The target is the ferritin-like diiron domain of the Drosophila melanogaster ferritin light chain.

Target sequence: FAGIDHIEPEIQSYINANLAKSYDYLLLATHFNSYQKNRPGFQKLYQGLSDRSFEDSIALIKQVTRRGGIVDFNTRHESSGSVSTKRGTLEVDELHSLALALDTEKQLATGATHVHSRATHATDAERDPELAHYFEENFLGKQAESVRKLSGYANDLAKLM

Starting minibinder sequence: MDVDKMTQASLERYAGEAESPHDIFALFRVIAQELRDDFERRLREGKESAADVFRDHLRRDGKFYRIFLSLLRIWLENN

Co-folded model of the target and the binder:
């Protein structure tokens, strides 16, 4: 059985990306819930994105382990990229935080599409229709909506500035 | 939780007390806010150079994320 071999690195990378992005969103939330910033709307936004990315990570881990796979948490993968943990992100303003979040959600949307494409277009022995269906039901639409919402927020805020 | 004083035994205890991964994440949210508040207080008080405060915060942040991943791993291995 070779289906898991063809998409396992893609799924592993996507799980690690969701965990890292959950953490990045949490850092943004703490920034806007700080004494100097105190922006409850932004704090709530990023806490929600953090919570969702975490829940998605757990759901994906369960999909992998149910199928007998093993998820590797040994190191934070540099290509999964934390865009918010460097010195420059400690002092991000509201509009820049939306740009970072939009970038993040676009990357997660692209990643979901790649996993889905690999699960759908593999050979019969490697195809994974259960995984393809899972991504259709739980990721593709939600990621597209997140991108649309964040684009709208960024556009709205830019007009007020 | 003090991120500088975590041991394997304390990690196993925290993971063993969690009923779900969400309990681990809830604890993580509280500590992340405490670390941010401490960072900002130290910058505001001005008793340390800004470079030292930034460097120490980034160090603690890296440790904190590794602790989170360790707790999650231990919980998943036991459940």
């Amino acid at each position: 059985f070779a289906g898991i071999d063809h998409i396992e690195p893609e799924i592993q990378s996507y799980i690690n990306a969701n965990l890292a992005k959950s953490y990045d969103y949490l850092l943004l939330a703490t920034h806007f819930n700080s004494y100097q910033k105190n922006r409850p709307g932004f704090q709530k936004l990023y806490q929600g994105l953090s919570d969702r990315s975490f829940e998605d990570s757990i759901a994906l881990i369960k999909q992998v382990t149910r199928r007998g796979g093993i998820v590797d948490f040994n190191t934070r993968h540099e290509s999964s990229g934390s865009v918010s943990t460097k010195r420059g992100t400690l002092e991000v303003d509201e509009l820049h935080s939306l740009a970072l979040a939009l970038d993040t959600e676009k990357q997660l949307a692209t990643g979901a599409t790649h996993v889905h494409s690999r699960a759908t277009h593999a050979t019969d022995a490697e195809r994974d229709p259960e995984l393809a269906h899972y991504f259709e039901e739980n990721f593709l639409g939600k990621q597209a909506e997140s991108v649309r919402k964040l684009s709208g927020y960024a556009n709205d805020l830019a007009k007020l500035m | 939780m003090d991120v500088d004083k975590m041991t394997q035994a304390s990690l196993e205890r925290y993971a063993g007390e969690a009923e779900s991964p969400h309990d681990i994440f809830a604890l993580f949210r509280v500590i992340a806010q405490e670390l941010r508040d401490d960072f900002e207080r130290r910058l505001r008080e001005g008793k340390e150079s800004a470079a030292d405060v930034f460097r120490d915060h980034l160090r603690r942040d890296g440790k904190f994320y590794r602790i989170f991943l360790s707790l999650l791993r231990i919980w998943l291995e036991n459940n």

Every structure and every effect on binding described here is a computer prediction, not a measurement.

## Candidate 1: D61V and R73F

With D61V and R73F, both in binder helix 3, computed binding goes down. Valine keeps the backbone hydrogen bond to target Y23 and adds packing against target L27 and T85, but gives up the aspartate's side-chain hydrogen bond. The new phenylalanine meets target F73, as the arginine does, and also target R76. Farther away, binder R29 loses its salt bridge to target D51, so lost polar contacts may outweigh the added packing. The starting design remains the baseline.

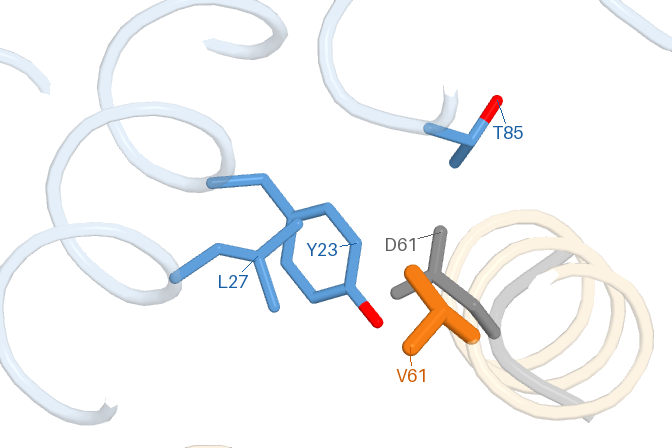
D61V beside target Y23, L27 and T85, with the old side chain in gray, the new one in orange and target residues in blue. In every panel, a dashed line is a polar contact in that particular model; the text follows the consensus of the predictions, so the two can differ.

## Candidate 2: R29H and R36H

R29H and R36H in helix 2 send computed binding sharply down. In the baseline, R29 forms a salt bridge with target D51, while R36 hydrogen-bonds to target H31 and the backbone of L90. Histidine is shorter and mostly uncharged, so it probably cannot fill these roles. The candidate cannot be placed reliably on the target, however, leaving its contacts and each substitution's share of the loss unknown.

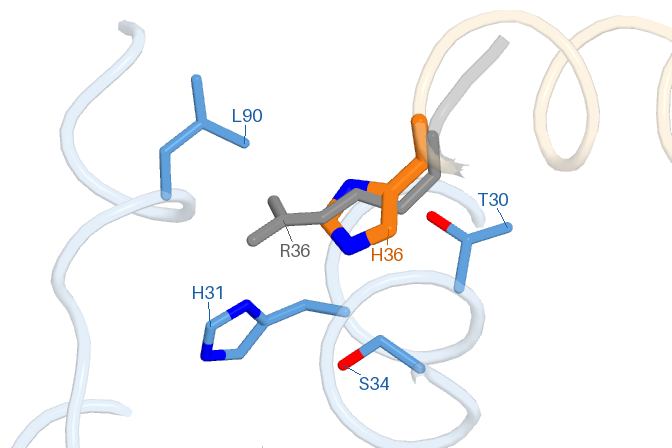
R36H with target T30, H31, S34 and L90.

## Candidate 3: F39I and L76I

Computed binding holds about steady with F39I and L76I. In helix 2, I39 rests against target L90, which the phenylalanine only grazes. In helix 3, I76 keeps the leucine's contacts with target I61 and F73. Both swaps preserve hydrophobic character, which may be why they are tolerated. Neither is kept.

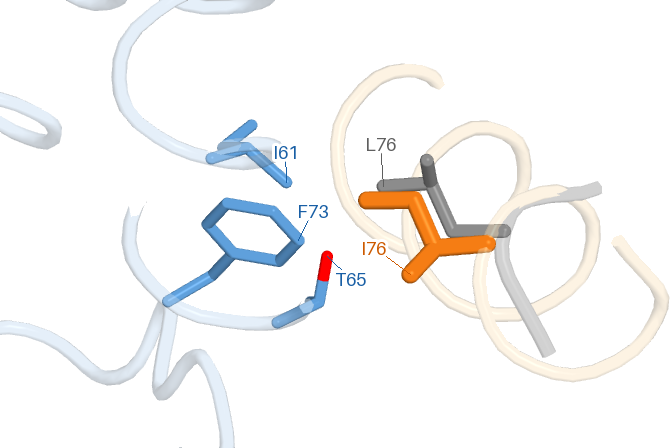
L76I near target I61, T65 and F73.

## Candidate 4: R29K and F39Y

Pairing R29K with F39Y in helix 2 takes computed binding up. Lysine preserves the salt bridge to target D51 and the packing against target L26 and Q47. Tyrosine adds a hydroxyl to a ring that hardly reaches the target in the baseline, and it hydrogen-bonds to target E91. That bond is a plausible source of the gain, but lysine may also fit its site better. Both substitutions enter the baseline.

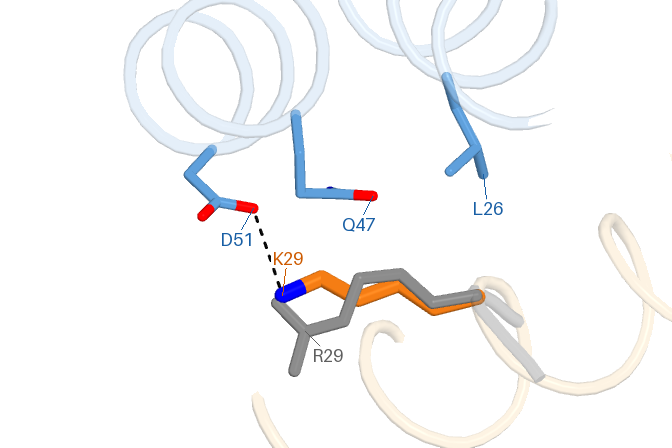
R29K beside target L26, Q47 and D51.

## Candidate 5: H22Y and E40H

H22Y and E40H, toward opposite ends of helix 2, leave computed binding about level. Y22 still lies against target F54 and E55, though without the histidine's hydrogen bond to E55. H40 trades the glutamate's hydrogen bond to target S34 for contact with target Q36. These outlying bonds appear replaceable, and the baseline stays as it is.

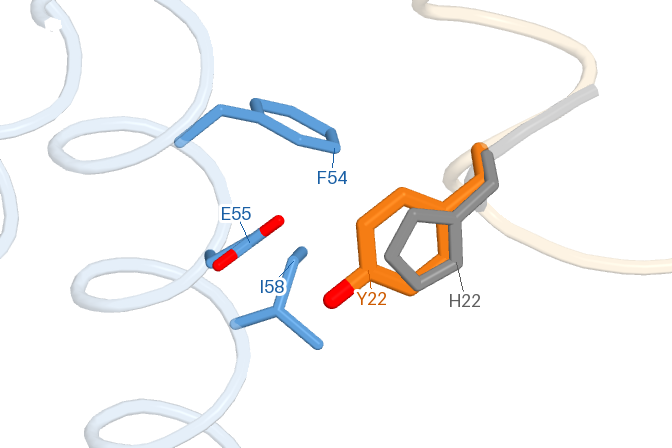
H22Y with target F54, E55 and I58.

## Candidate 6: F54D and Y65I

Computed binding drops when helix 3 carries F54D and Y65I. Binder F54 packs against target R87 and L90, whereas aspartate merely brushes R87. Isoleucine at 65 retains contact with target Y23 and reaches V83, but cannot make the tyrosine's hydrogen bond to the backbone of target A20. Losing that bond, or putting a charge near the nonpolar target L90, could account for the drop.

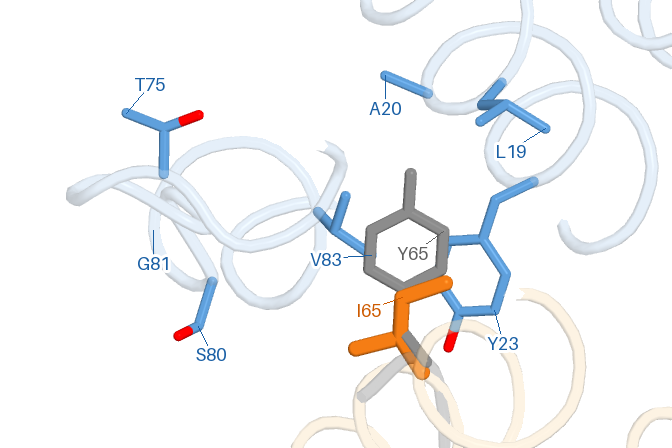
Y65I among target residues including L19, A20, Y23 and V83.

## Candidate 7: R36A and L76I

Combining R36A with L76I brings computed binding down. Alanine still touches target T30, but the arginine's hydrogen bonds to target H31 and the L90 backbone disappear. I76 keeps the same partners as leucine. Because L76I is also part of the neutral candidate 3, cutting back the side chain at 36 is the likelier cause.

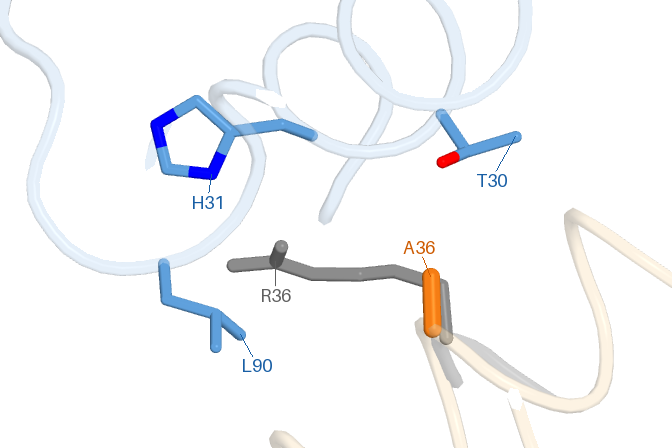
R36A near target T30, H31 and L90.

## Candidate 8: F25H and H57V

With F25H in helix 2 and H57V in helix 3, computed binding falls. H25 keeps the phenylalanine's contacts with target S50, D51 and F54 and adds hydrogen bonds to target S22 and S50. V57 stays against target L90. Elsewhere, binder H22 and D61 each lose a hydrogen bond. One reading is that the new bonds at 25 do not repay the cost of burying a polar ring, although V57 may contribute too.

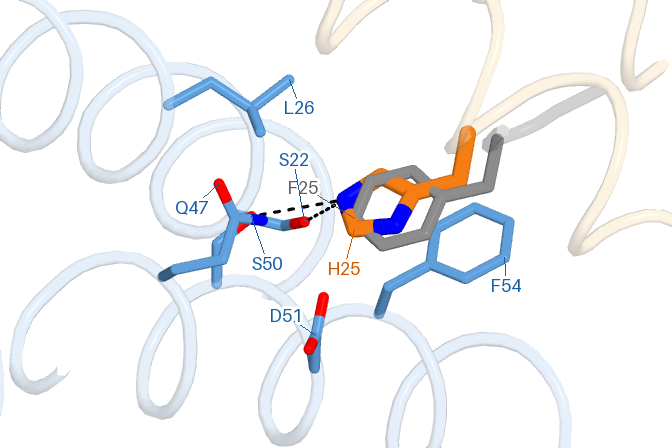
F25H among target residues including S22, S50, D51 and F54.

## Candidate 9: D61Q and F68L

D61Q and F68L make little difference to computed binding. Glutamine keeps the backbone hydrogen bond to target Y23 and exchanges the aspartate's other Y23 contacts for packing against target L27. Farther along helix 3, the smaller L68 loses the phenylalanine's contact with target F54. The effects may be small or may cancel, and neither substitution is adopted here.

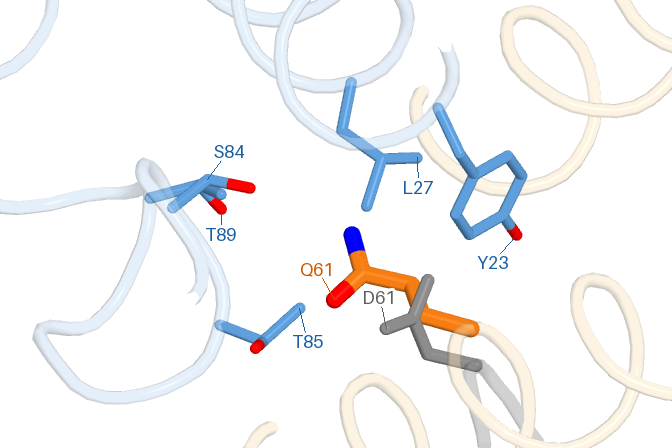
D61Q with target Y23, L27, S84, T85 and T89.

## Candidate 10: E40R and D61L

Computed binding is essentially unchanged by E40R and D61L. R40 hydrogen-bonds to target Q36, where the glutamate bonds to target S34. L61 packs among target L27, S84 and L90, with backbone hydrogen bonds to Y23 and S84. Position 61 thus seems not to require a negative charge, but this pair does not displace the baseline.

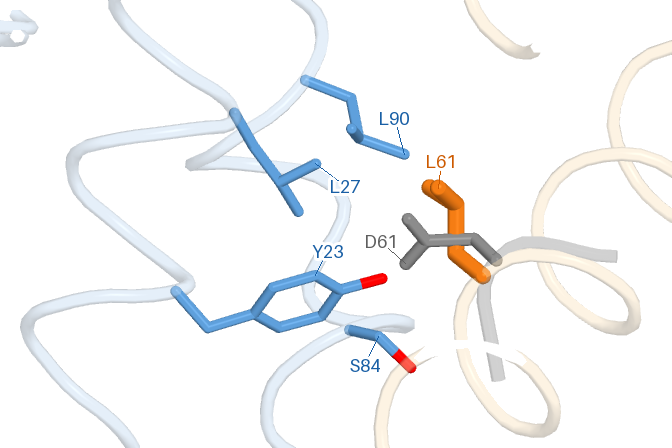
D61L beside target Y23, L27, S84 and L90.

## Candidate 11: Q33Y and F64Y

Introducing Q33Y and F64Y leaves computed binding roughly where it is. In the middle of helix 2, Y33 keeps contact with target T30 but loses the glutamine's hydrogen bonds to target N33. In helix 3, Y64 largely slips off target Y23. The binder shifts, and new contacts, including binder L35 against target L27, may compensate. The baseline is retained.

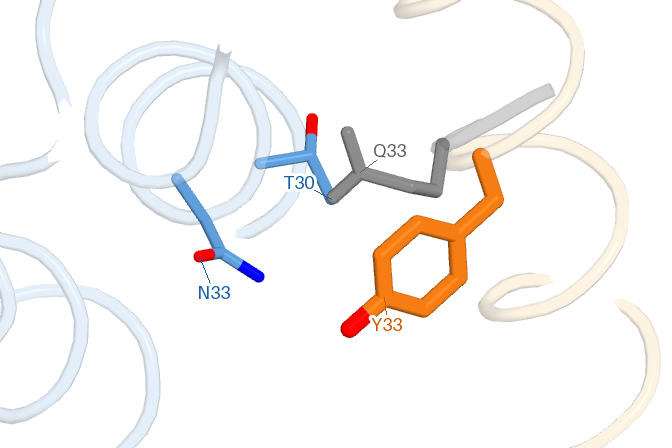
Q33Y next to target T30 and N33.

## Candidate 12: H22G and D61Q

H22G with D61Q produces no clear change in computed binding, and the pair is set aside. Glycine gives up the hydrogen bond to target E55 and most of the contact with target F54. Q61 again settles against target L27. Removing a whole side chain with so little effect suggests that binder H22 contributes less than its contacts imply.

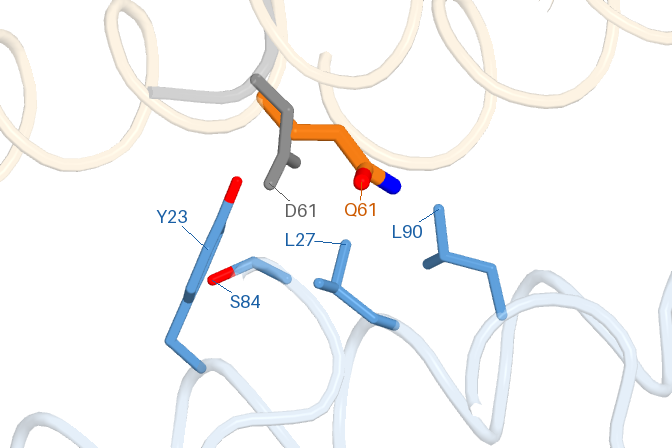
D61Q near target Y23, L27, S84 and L90.

## Candidate 13: P21W and Q33T

Computed binding goes down with P21W and Q33T. At the start of helix 2, proline sits against target F54 and I58, while tryptophan meets I58 and K62. The shorter T33 makes no lasting target contact, losing the glutamine's hydrogen bonds to target N33. The binder also changes position, perhaps to accommodate the bulky tryptophan. Candidate 11 loses the same N33 bonds without a drop, so they are unlikely to be the whole explanation.

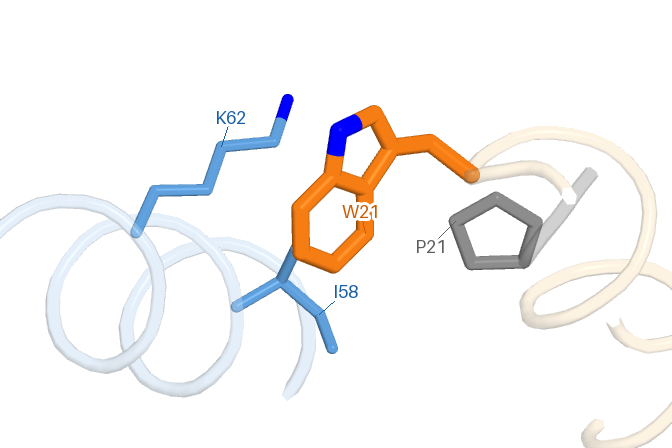
P21W beside target I58 and K62, with the old binder superimposed on the new pose.

## Candidate 14: K29R and E40R

Together, K29R and E40R drive computed binding far down. R29 still packs against target L26 and Q47 but lacks the lysine's salt bridge to target D51. R40 hydrogen-bonds to target S34, as the glutamate does. Since E40R is tolerated in candidate 10, the missing bridge is the leading suspect. Arginine does form that bridge in the starting design, so its failure here seems to depend on context.

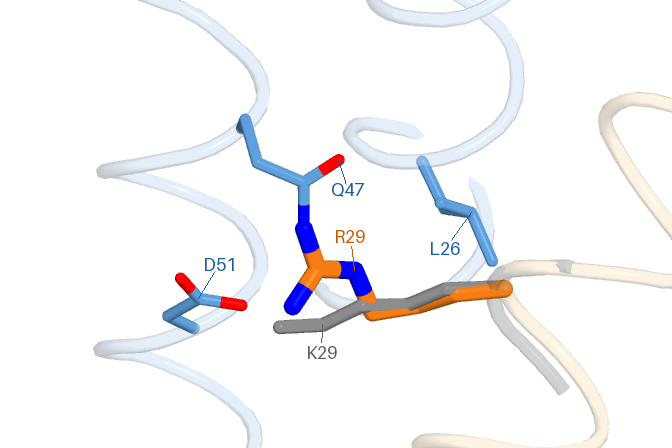
K29R with target L26, Q47 and D51.

## Candidate 15: D61Q and L76F

Computed binding rises with D61Q and L76F in helix 3. Q61 packs against target L27 and T85 and hydrogen-bonds to T85. F76 keeps contact with target I61 and exchanges target F73 for I58, while binder Y65 and L69 gain contact with target L19. The earlier pairs containing D61Q are neutral, which hints that the larger ring suits this hydrophobic patch, though L76F is never tested alone. Both substitutions join the baseline.

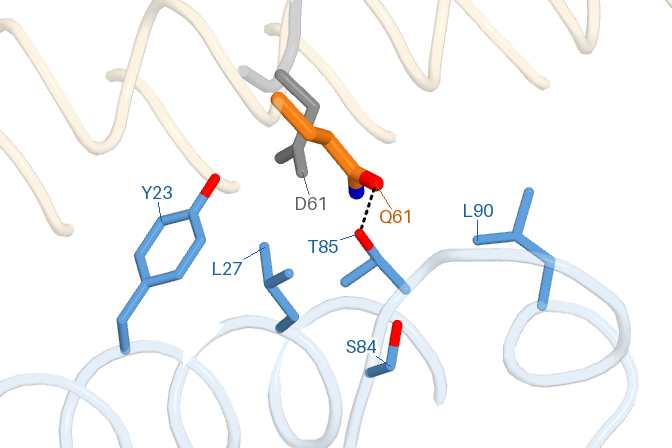
D61Q among target Y23, L27, S84, T85 and L90.

## Candidate 16: F28Y and Y65E

F28Y and Y65E lower computed binding. In helix 2, Y28 gains packing against target Y23 and L26 and a hydrogen bond to the Y23 backbone. E65 keeps only target Y23, losing the tyrosine's packing against target L19, A20 and S79 and its bond to the A20 backbone. A carboxylate is probably a poor match for this largely nonpolar surface. As in candidate 6, the drop accompanies the removal of binder Y65.

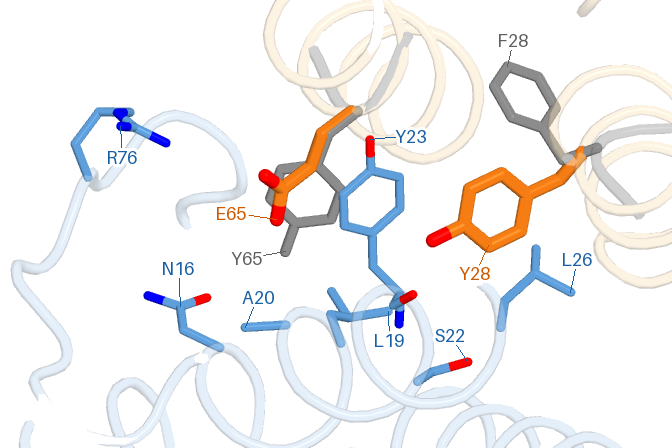
Y65E and F28Y among target residues including L19, A20, Y23 and L26.

## Candidate 17: H22G and F64L

With H22G and F64L, computed binding stays about the same. Glycine again sheds most of the histidine's contact with target F54 and E55, while leucine takes over the phenylalanine's packing against target Y23. An aromatic ring appears unnecessary at either binder position. The baseline does not change.

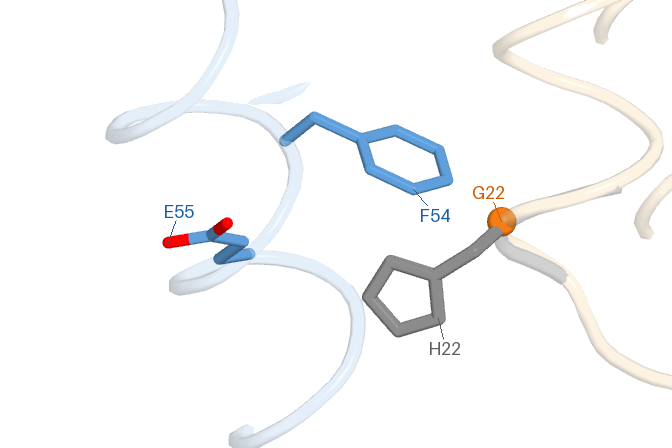
H22G next to target F54 and E55.

## Candidate 18: H22G and R36Q

Computed binding hardly moves with H22G and R36Q, so neither is kept. G22 only skims target F54. Q36 packs against target T30 but loses the arginine's contacts with target H31. Alanine also keeps just T30 in candidate 7, where computed binding falls, so these contacts do not explain the difference. Glutamine's greater length and polarity may help, as may the different baseline.

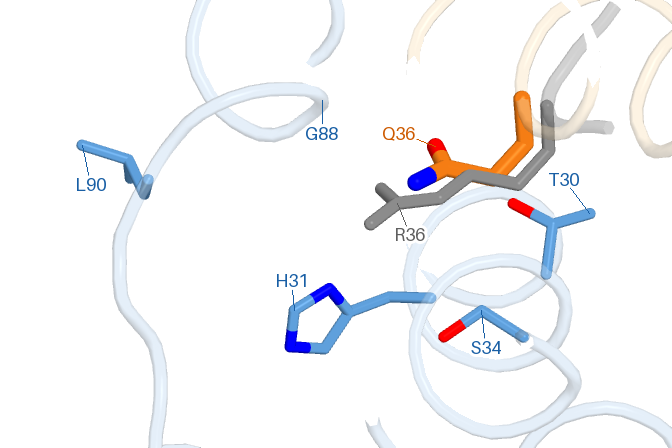
R36Q with target T30, H31, S34, G88 and L90.

## Candidate 19: F54P and F64L

F54P and F64L in helix 3 nudge computed binding slightly up. P54 only grazes target R87 and L90, where the phenylalanine packs against L90, and L64 has little contact with target Y23. Binder L69 gains contact with target F73, but both substituted positions touch the target less, so the contacts offer no clear reason for the small gain. Both substitutions are carried forward.

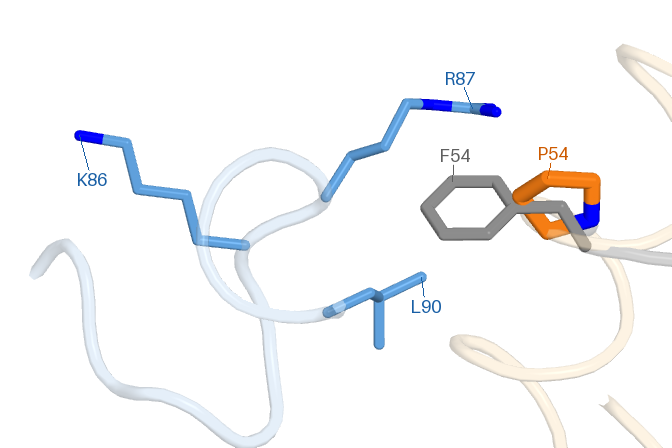
F54P near target K86, R87 and L90.

## The final design

Candidate 19 is the best of the series, with computed binding far above that of the start. It carries R29K, F39Y, F54P, D61Q, F64L and L76F.

Final sequence: MDVDKMTQASLERYAGEAESPHDIFALFKVIAQELRDDYERRLREGKESAADVPRDHLRRQGKLYRIFLSLLRIWFENN

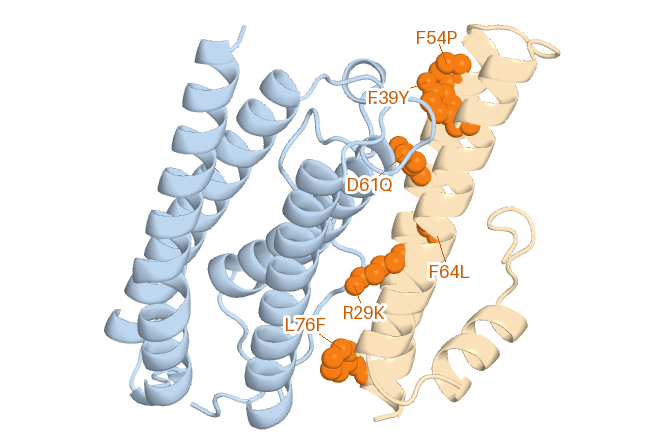
The whole final complex, with the target in pale blue, the binder in pale orange and side chains that differ from the start as orange spheres.

## What this target wants from a binder

The predictions favor a largely polar face on binder helix 2 and a largely hydrophobic one on helix 3, although paired substitutions make each individual preference an inference. On helix 2, they favor lysine at 29 to pair with target D51, tyrosine at 39 to hydrogen-bond with target E91, and a long polar side chain at 36 over target T30. Phenylalanine at 25 supplies nonpolar packing against target F54.

On helix 3, they favor tyrosine at 65 against target L19, A20 and Y23, and phenylalanine at 76 against target I58 and I61. Glutamine suits position 61, reaching target L27 while its backbone bonds to target Y23. Binder positions 22 and 64 are permissive, and 54 does not need a large ring.

The changes to avoid are those that accompany drops in computed binding: histidine at 25, histidines at 29 and 36 together, arginines at 29 and 40 together, alanine at 36, tryptophan at 21, aspartate at 54, valine at 61 with phenylalanine at 73, and isoleucine or glutamate at 65. In these predictions, extra contacts elsewhere do not rescue a candidate that loses the salt bridge to target D51 or the tyrosine at binder position 65.